Side-chain changes in a minibinder against an AraC effector-binding domain

A binder at this site has to cover exposed aromatic and proline rings while accommodating the acidic and basic side chains among them, which are costly to strip of water. The target is an AraC effector-binding domain-containing protein from Paracoccaceae, and the binder is a 66-residue minibinder with three helices.

Target sequence: MGYEISVRELGAVRLAGVLHRGDYRKLGSSFERLRDLLAPGDWAQVRRAAAVGHDNPRHIAEADLRAHACVLVTEAFALRPPFEEIRYPAGRYAVMLLRGPCDQLPETGRRFIEDWLAVSGEAAAGPAPYEVYLNDPRDTPPAELLTEVRLPLV

Starting binder sequence: MEITREEAERILEERFEEFVREYLELKRRRGEEEDEEDAKEFARGLFPMFGSPPIDVVERILRRRR

The predicted pose of the binder on its target:
């Protein structure tokens, strides 16, 4: 598994997602729910699948873990229940590129970037990192999947 | 190349099954826990979240196979 971390200036991001409670390994079921909620017309406003893990599994019991299975959307996306909006501001981010499948997304990404943060000299801005899935598994081998973890910095 | 919607759907279904097999094989080679239902859930959840039209995806699949 290869990875690379850099500090980059990123634009603002708008996520629309559905709440997932419990084991992060089951996040795929919440992506299925998200897909079923997207109307055919919504897809014009959808860019990438994304996820936010709100709780650190090292400190929070599995049954209490919260995440969102998300899509990155344009400003034109018609937000409505049960979609929840999560916004990330433009600014500095620690950005980690992961190659290969991760069974416990977003937990795996959080762990790597938080470990890097501890020795980096940077400070987290507060919001949990979000993850974006960069290539299409329909035409990409699992070993070549790319995921980017983005952590807001001060 | 011209392919029908039905042919594109079949190719995508074959790709889904291929992806699951590749995923489980990768986990086996790494000595990691294997669970076919987790692999299917991962793929099923993420495959439709990408916005490329089915025909464009199918063309990429066919190009990669050749």
């Amino acid at each position: 598994m290869g990875y690379e971390i850099s500090v980059r200036e990123l634009g603002a991001v708008r996520l629309a997602g559905v709440l997932h409670r419990g084991d992060y390994r089951k996040l795929g079921s919440s992506f299925e729910r998200l897909r079923d909620l997207l109307a055919p017309g919504d897809w014009a406003q959808v860019r990438r699948a994304a996820a936010v893990g709100h709780d650190n599994p090292r400190h929070i019991a599995e049954a209490d873990l919260r995440a969102h299975a998300c899509v990155l959307v344009t400003e034109a996306f018609a937000l409505r229940p049960p979609f929840e909006e999560i916004r990330y501001p433009a600014g500095r981010y620690a950005v980690m590129l992961l190659r290969g499948p991760c069974d416990q997304l977003p937990e795996t990404g959080r762990r790597f970037i938080e470990d890097w943060l501890a020795v980096s000299g940077e400070a987290a801005a507060g919001p949990a990192p979000y993850e974006v899935y960069l290539n299409d598994p329909r035409d990409t081998p699992p070993a070549e999947l790319l995921t980017e973890v983005r952590l807001p910095l001060v | 190349m011209e392919i029908t919607r039905e042919e594109a759907e079949r190719i995508l279904e074959e790709r889904f099954e291929e992806f699951v097999r590749e995923y489980l094989e990768l986990k086996r080679r790494r000595g990691e826990e294997e669970d076919e239902e987790d692999a299917k859930e991962f793929a099923r959840g993420l495959f439709p979240m990408f916005g490329s039209p089915p025909i464009d995806v199918v063309e990429r699949i066919l190009r990669r196979r050749r």

All structures here are computed, and every statement about binding comes from a prediction rather than a measurement. Each variant is made from, and compared with, the template, meaning the best design up to that point. Changed residues always belong to the binder.

1. R15K+E41R+F50E alters three contacts. Arg15 hydrogen-bonds to the target backbone at Pro137, Arg138 and Thr140, Glu41 bonds to target Ser29, and Phe50 lies against target Tyr133 and Asn135 to Pro137. Predicted binding is much weaker, and no reliable complex emerges. A new carboxylate near target Asp136 may be unfavorable, but the three effects cannot be separated.

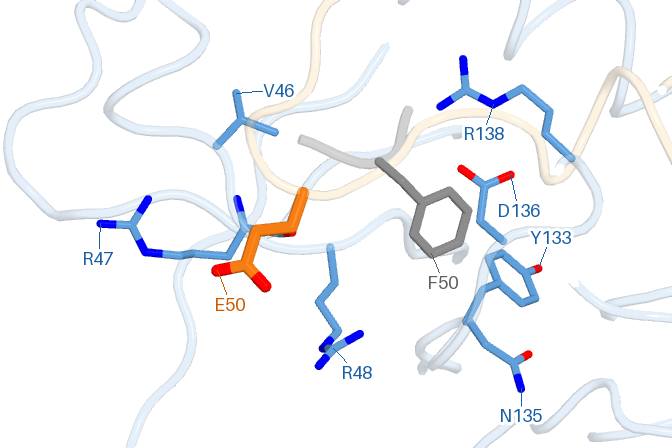
F50E is shown with the old side chain in gray, the new one in orange, and target residues including Tyr133, Asp136 and Arg138 in blue. Dashes in these pictures mark polar contacts in a single prediction; only those that persist from model to model count as bonds in the text.

2. In P48Y+F50H+R64W, the outgoing Pro48 touches target Arg35, Phe50 the target surface around Tyr133 and Pro137, and Arg64 target Asp139. Predicted binding is about the same, so the template stays. Tyr48 still meets target Arg35, His50 keeps target Asp136 and Pro137, and Trp64 rests on target Asp139 and Pro141. These positions appear to allow some variety.

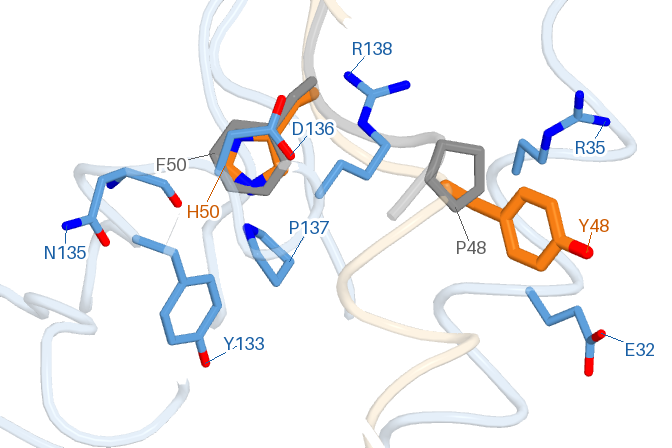
F50H and P48Y appear with target Arg35, Tyr133, Asp136 and Pro137.

3. Y23Q removes a helix 1 ring that sits against target Pro101 and Pro142 and hydrogen-bonds to target Asp103. This change alone makes predicted binding much weaker, leaving the binder's placement uncertain. Glutamine can still form hydrogen bonds, so the likely loss is the flat aromatic face, which suits proline rings.

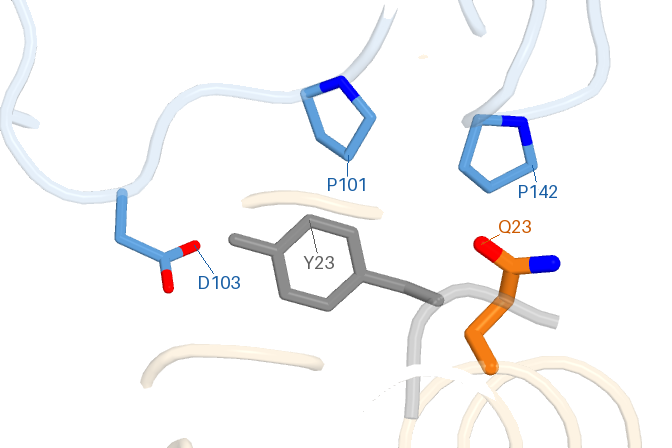
Y23Q is laid onto the template's pose beside target Pro101, Asp103 and Pro142.

4. E22Y+F47D replaces Glu22, which touches target Pro142, and Phe47 of helix 2, which covers target Pro137 and Arg138. Predicted binding is much weaker, with no dependable bound structure. Exchanging a broad nonpolar ring for a small carboxylate is a plausible cause, although Tyr22 may contribute.

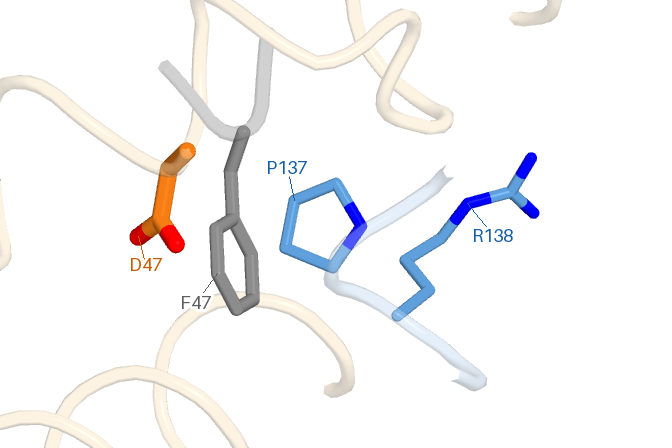
F47D is shown next to target Pro137 and Arg138.

5. E41D shortens a helix 2 side chain that contacts target Gly28 and hydrogen-bonds to target Ser29. Predicted binding is essentially unchanged, and the change is not kept. Asp41 bonds to the backbone of both residues, suggesting that either acid can serve here.

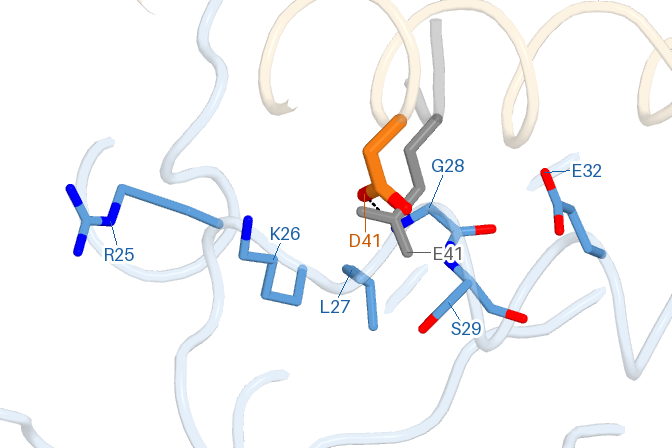
E41D appears with target Lys26, Gly28 and Ser29.

6. P48A+G51Q changes Pro48, against target Arg35 at the end of helix 2, and the loop residue Gly51, which only grazes target Trp43 and Arg138. Predicted binding is stronger, and this variant becomes the template. Ala48 meets target Glu32, Gln51 lies on target Trp43, and binder Phe42 gains target Pro101 and Asp103. Binder Glu41 takes over from Asp38 in a salt bridge to target Lys26. A more regular helix end, added loop contact or both may explain the gain.

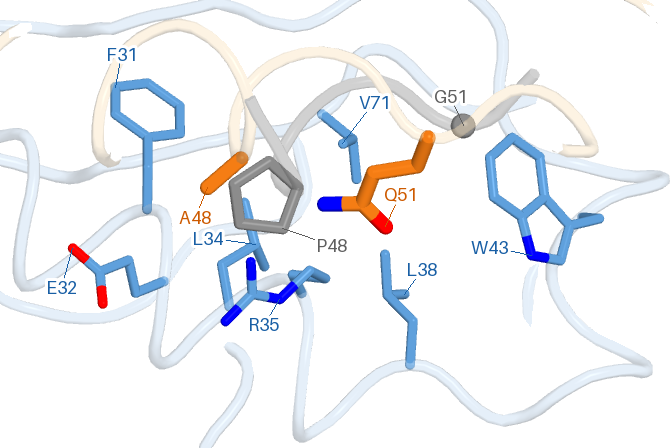
P48A and G51Q are shown near target Glu32, Arg35 and Trp43, with the old binder laid onto the new pose.

7. F19Y+L46R+R64I changes one residue in each helix. Phe19 contacts target Pro137, Pro142 and Leu145, Leu46 touches target Pro137, and Arg64 bonds to target Asp139 and Glu144. Predicted binding stays about level, and the template is retained. Tyr19 keeps the ring's partners, while Arg46 makes only marginal contact and Ile64 none that persists. Neither Leu46 nor Arg64 seems essential in this setting.

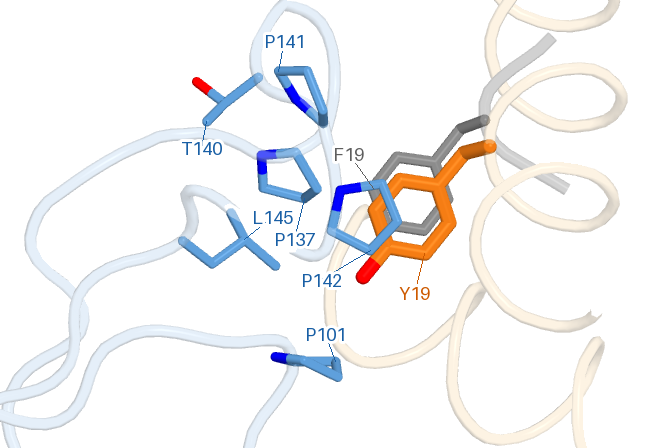
F19Y is drawn among target Pro137, Pro142 and Leu145.

8. G45Q adds a side chain where helix 2 passes lightly over target Gly28, Phe31 and Glu32. Predicted binding is much weaker, and the complex cannot be modelled with confidence. Glycine probably matters for its small size, which lets the helix approach the target closely.

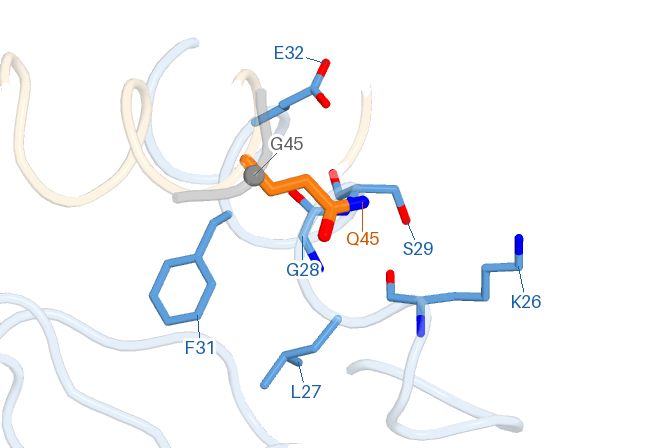
G45Q is superimposed on the template's pose near target Gly28, Phe31 and Glu32.

9. F19D+F42Y+Q51S alters Phe19, on target Pro137, Pro142 and Leu145; Phe42, on target Pro101 to Asp103; and Gln51, on target Trp43. The result is much weaker predicted binding, without a settled pose. Aspartate is probably a poor match for the nonpolar patch facing position 19, though its effect is not isolated.

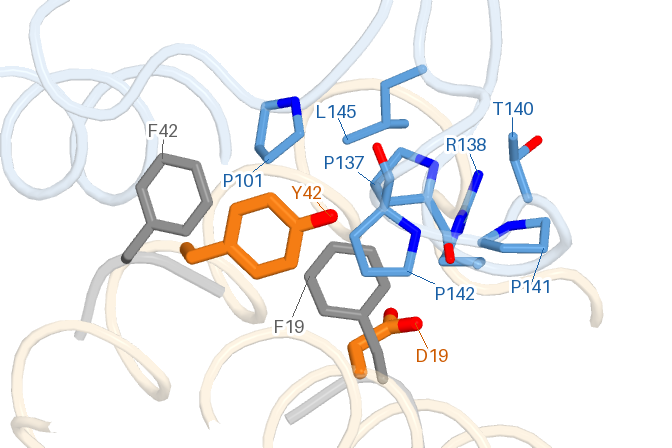
F42Y and F19D are laid onto the template's pose with target Pro101, Pro137, Pro142 and Leu145.

10. L46Q+F50G+S52E changes Leu46, beside target Pro137, Phe50, along target Asn135 to Pro137, and Ser52, which hydrogen-bonds to target Arg138. Predicted binding is stronger, and all three changes enter the template. Gln46 keeps its predecessor's contact, and the binder backbone at Phe47, Ala48 and Gly50 now hydrogen-bonds to target Arg35. Glu52 bonds to target Arg138 through its backbone but lies near the like charge of target Asp136. Glycine may let the loop turn its carbonyls toward target Arg35, although the gain belongs to the set.

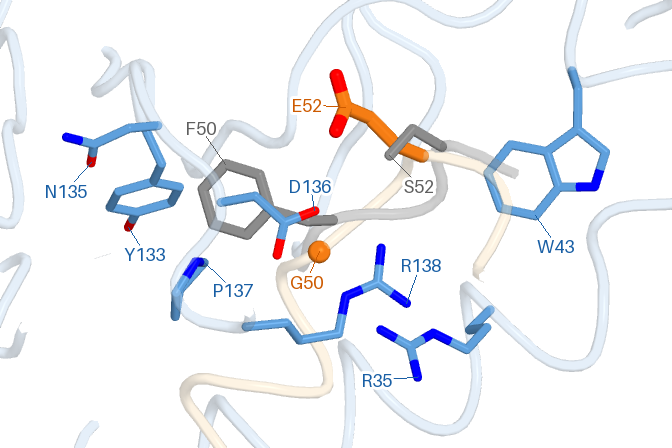
F50G and S52E appear with target Arg35, Asp136 and Arg138.

11. In F19L+F47L+R60H, Phe19 starts against target Pro142 and Leu145, Phe47 against target Pro137 and Arg138, and Arg60 in a salt bridge with target Asp139. Predicted binding is much weaker, and no trustworthy pose results. Losing two rings and a charge pair together probably removes too much of the interface.

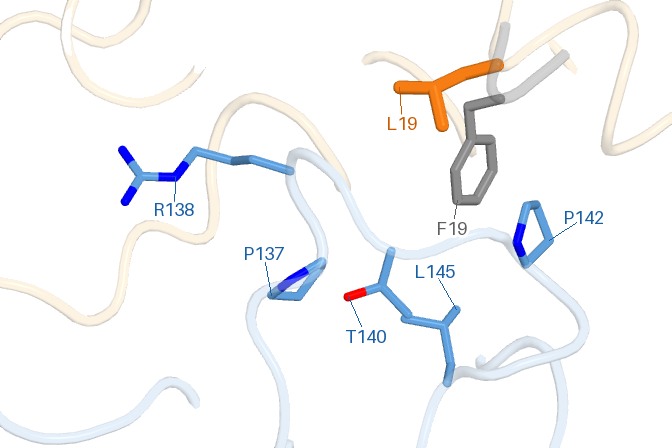
F19L is shown beside target Pro137, Pro142 and Leu145.

12. R30N+F47L pairs the same replacement of Phe47 with a change at Arg30, which only brushes target Met1 and Pro101. Predicted binding is weaker. Leu47 still reaches target Pro137 and Arg138, but binder Ala48 and Gly50 lose their bonds to target Arg35, and Asn30 has no lasting contact. The ring may help position the adjoining loop, though a role for Arg30 is not excluded.

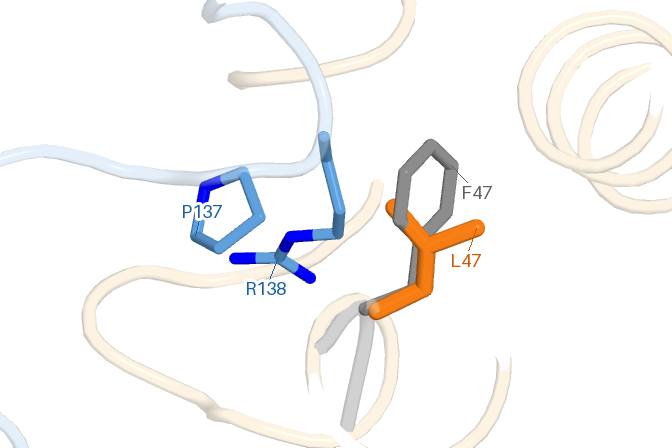
F47L is drawn with target Pro137 and Arg138.

13. M49K changes a loop residue lying against target Phe31 and Tyr133. Predicted binding is stronger, and Lys49 joins the template. It keeps both aromatic partners and adds target Ala49, while binder Pro54 gains target Trp43. Lysine's long hydrocarbon stem can stand in for methionine, and its charge may interact favorably with the rings.

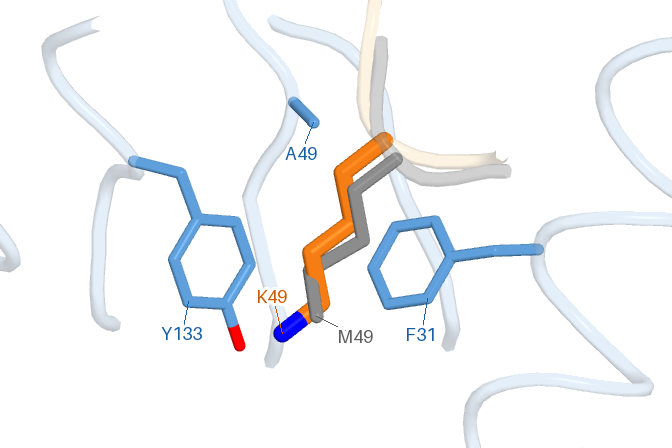
M49K appears among target Phe31, Ala49 and Tyr133.

14. F42M+Q46R+A48P falls within helix 2, where Phe42 meets target Pro101 to Asp103, Gln46 target Pro137, and Ala48 target Phe31 and Glu32. Predicted binding is much weaker. The binder adopts a different pose, with Met42 near target Tyr3 and Trp116 and Arg46 paired with target Glu122. These contacts probably reflect a lost fit at the original site. Earlier designs accommodate Arg46 and Pro48 separately, which points tentatively to Met42 or the combination.

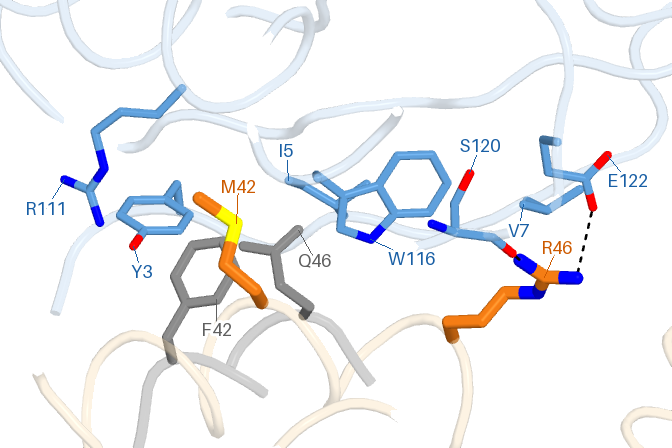
F42M and Q46R are shown near target Tyr3, Ile5, Trp116 and Glu122, with the old binder laid onto the new pose.

15. K49Y+E52D+I61E replaces Lys49, on target Phe31, Ala49 and Tyr133; Glu52, near target Asp136 and Arg138; and Ile61, on target Asp139. Predicted binding becomes much weaker. Tyr49 keeps only the aromatic contacts, Asp52 stays close to target Asp136, and Glu61 scarcely reaches target Asp139. Removing a positive charge and adding a negative one near this acidic target loop plausibly causes repulsion.

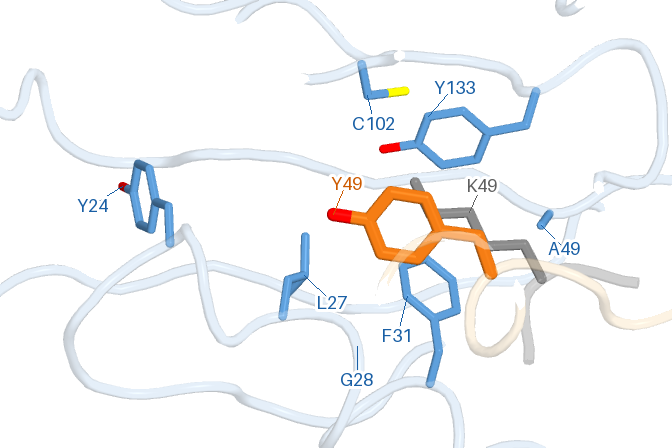
K49Y is drawn with target Phe31, Ala49 and Tyr133.

16. G45S+F47H+A48E alters Gly45 and Ala48, both facing target Phe31 and Glu32, along with Phe47 on target Pro137 and Arg138. Predicted binding is much weaker, and the binder finds no well-defined position. Crowding at position 45, a more polar ring at 47 and an acid beside target Glu32 could each contribute.

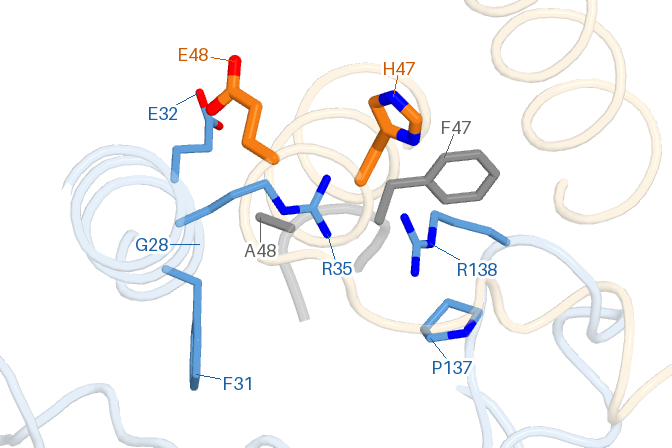
A48E and F47H are placed on the template's pose near target Glu32, Arg35, Pro137 and Arg138.

17. R15M+Q51G+E52S changes Arg15, bonded to the target backbone at Arg138 and Thr140; Gln51, against target Val46, Ala49 and Val71; and Glu52, near target Asp136. Predicted binding is stronger, making this the template. Met15 and Gly51 make only faint contact, Ser52 keeps the backbone bond to target Arg138, and binder Arg60 gains a salt bridge to target Asp136. Relief of charge repulsion may outweigh the lost contacts, but no change is tested alone.

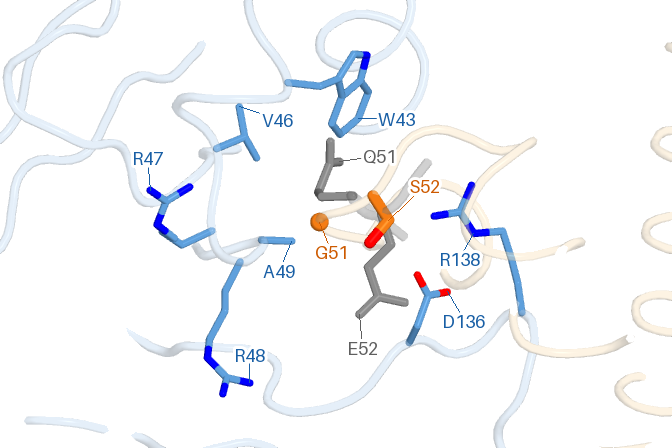
Q51G and E52S appear with target Trp43, Val46, Asp136 and Arg138.

18. F19Y, now by itself, adds a hydroxyl to the ring lying on target Pro142 and Leu145. Predicted binding is much weaker. Tyr19 hydrogen-bonds to the backbone of target Thr140, but binder Tyr23 loses target Pro101 and Pro142, and binder Leu26 also leaves target Pro101. Accommodating the hydroxyl may shift helix 1. Its tolerance in variant 7 suggests that the cost depends on the surrounding sequence.

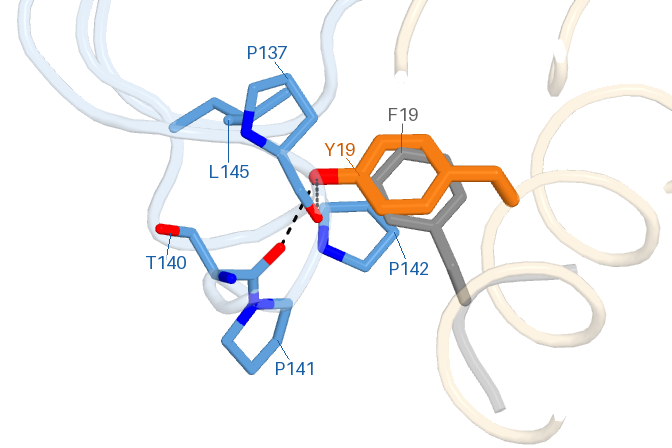
F19Y is shown with target Pro137, Thr140, Pro142 and Leu145.

19. E22A+G50A changes Glu22, against target Pro142, and Gly50, in slight contact with target Trp43, Ala49, Asp136 and Arg138. The pair gives much weaker predicted binding. Both alanines roughly preserve the local contacts, which therefore do not explain the result. Binder Tyr23 again loses both target prolines, so an indirect shift of helix 1 is possible.

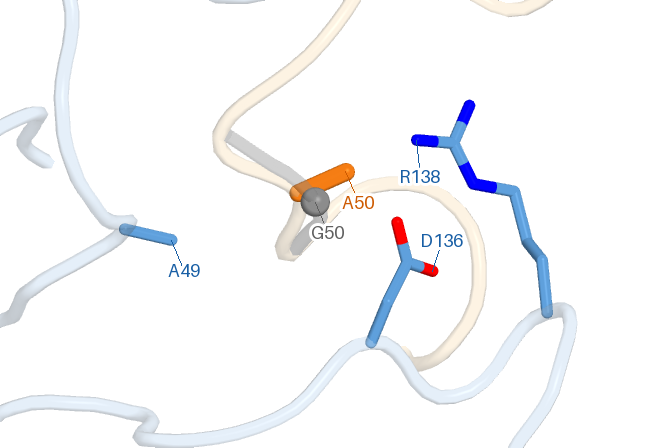
G50A appears beside target Ala49, Asp136 and Arg138.

The best design is variant 17, whose predicted binding is much stronger than that of the starting binder and whose interface is modelled with confidence. It carries R15M+L46Q+P48A+M49K+F50G, with positions 51 and 52 back at their original glycine and serine.

Final binder sequence: MEITREEAERILEEMFEEFVREYLELKRRRGEEEDEEDAKEFARGQFAKGGSPPIDVVERILRRRR

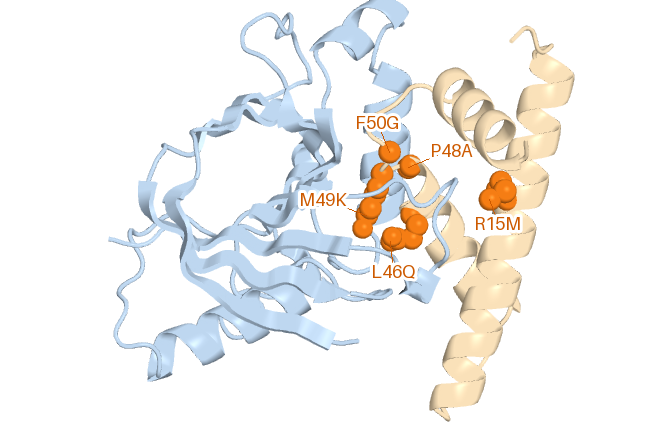
The final complex is shown with the target in pale blue, the binder in pale orange, and side chains that differ from the start as orange spheres.

The predictions favor a binder that covers the target's prolines with aromatic rings: Phe19 on target Pro142 and Leu145, Tyr23 on target Pro101 and Pro142, Phe42 on target Pro101 to Asp103, and Phe47 on target Pro137 and Arg138. Single changes support Tyr23 over glutamine and, in the final setting, Phe19 over tyrosine. The evidence for Phe42 and Phe47 comes from combined changes.

Where helix 2 runs into the loop, the favored residues are mostly small, with Gly45 and Ala48 facing target Phe31 and Glu32, and Gly50 just beyond. Between them, lysine is preferred to methionine at position 49, against target Phe31 and Tyr133. Complementary charges complete the modelled interface, with Glu41 at target Lys26, Arg60 at target Asp136 and Asp139, and the more replaceable Arg64 at target Asp139. The predictions argue against bulk at position 45, against smaller or more polar replacements for the four rings and, less directly, against added acids facing target Asp136 and Asp139.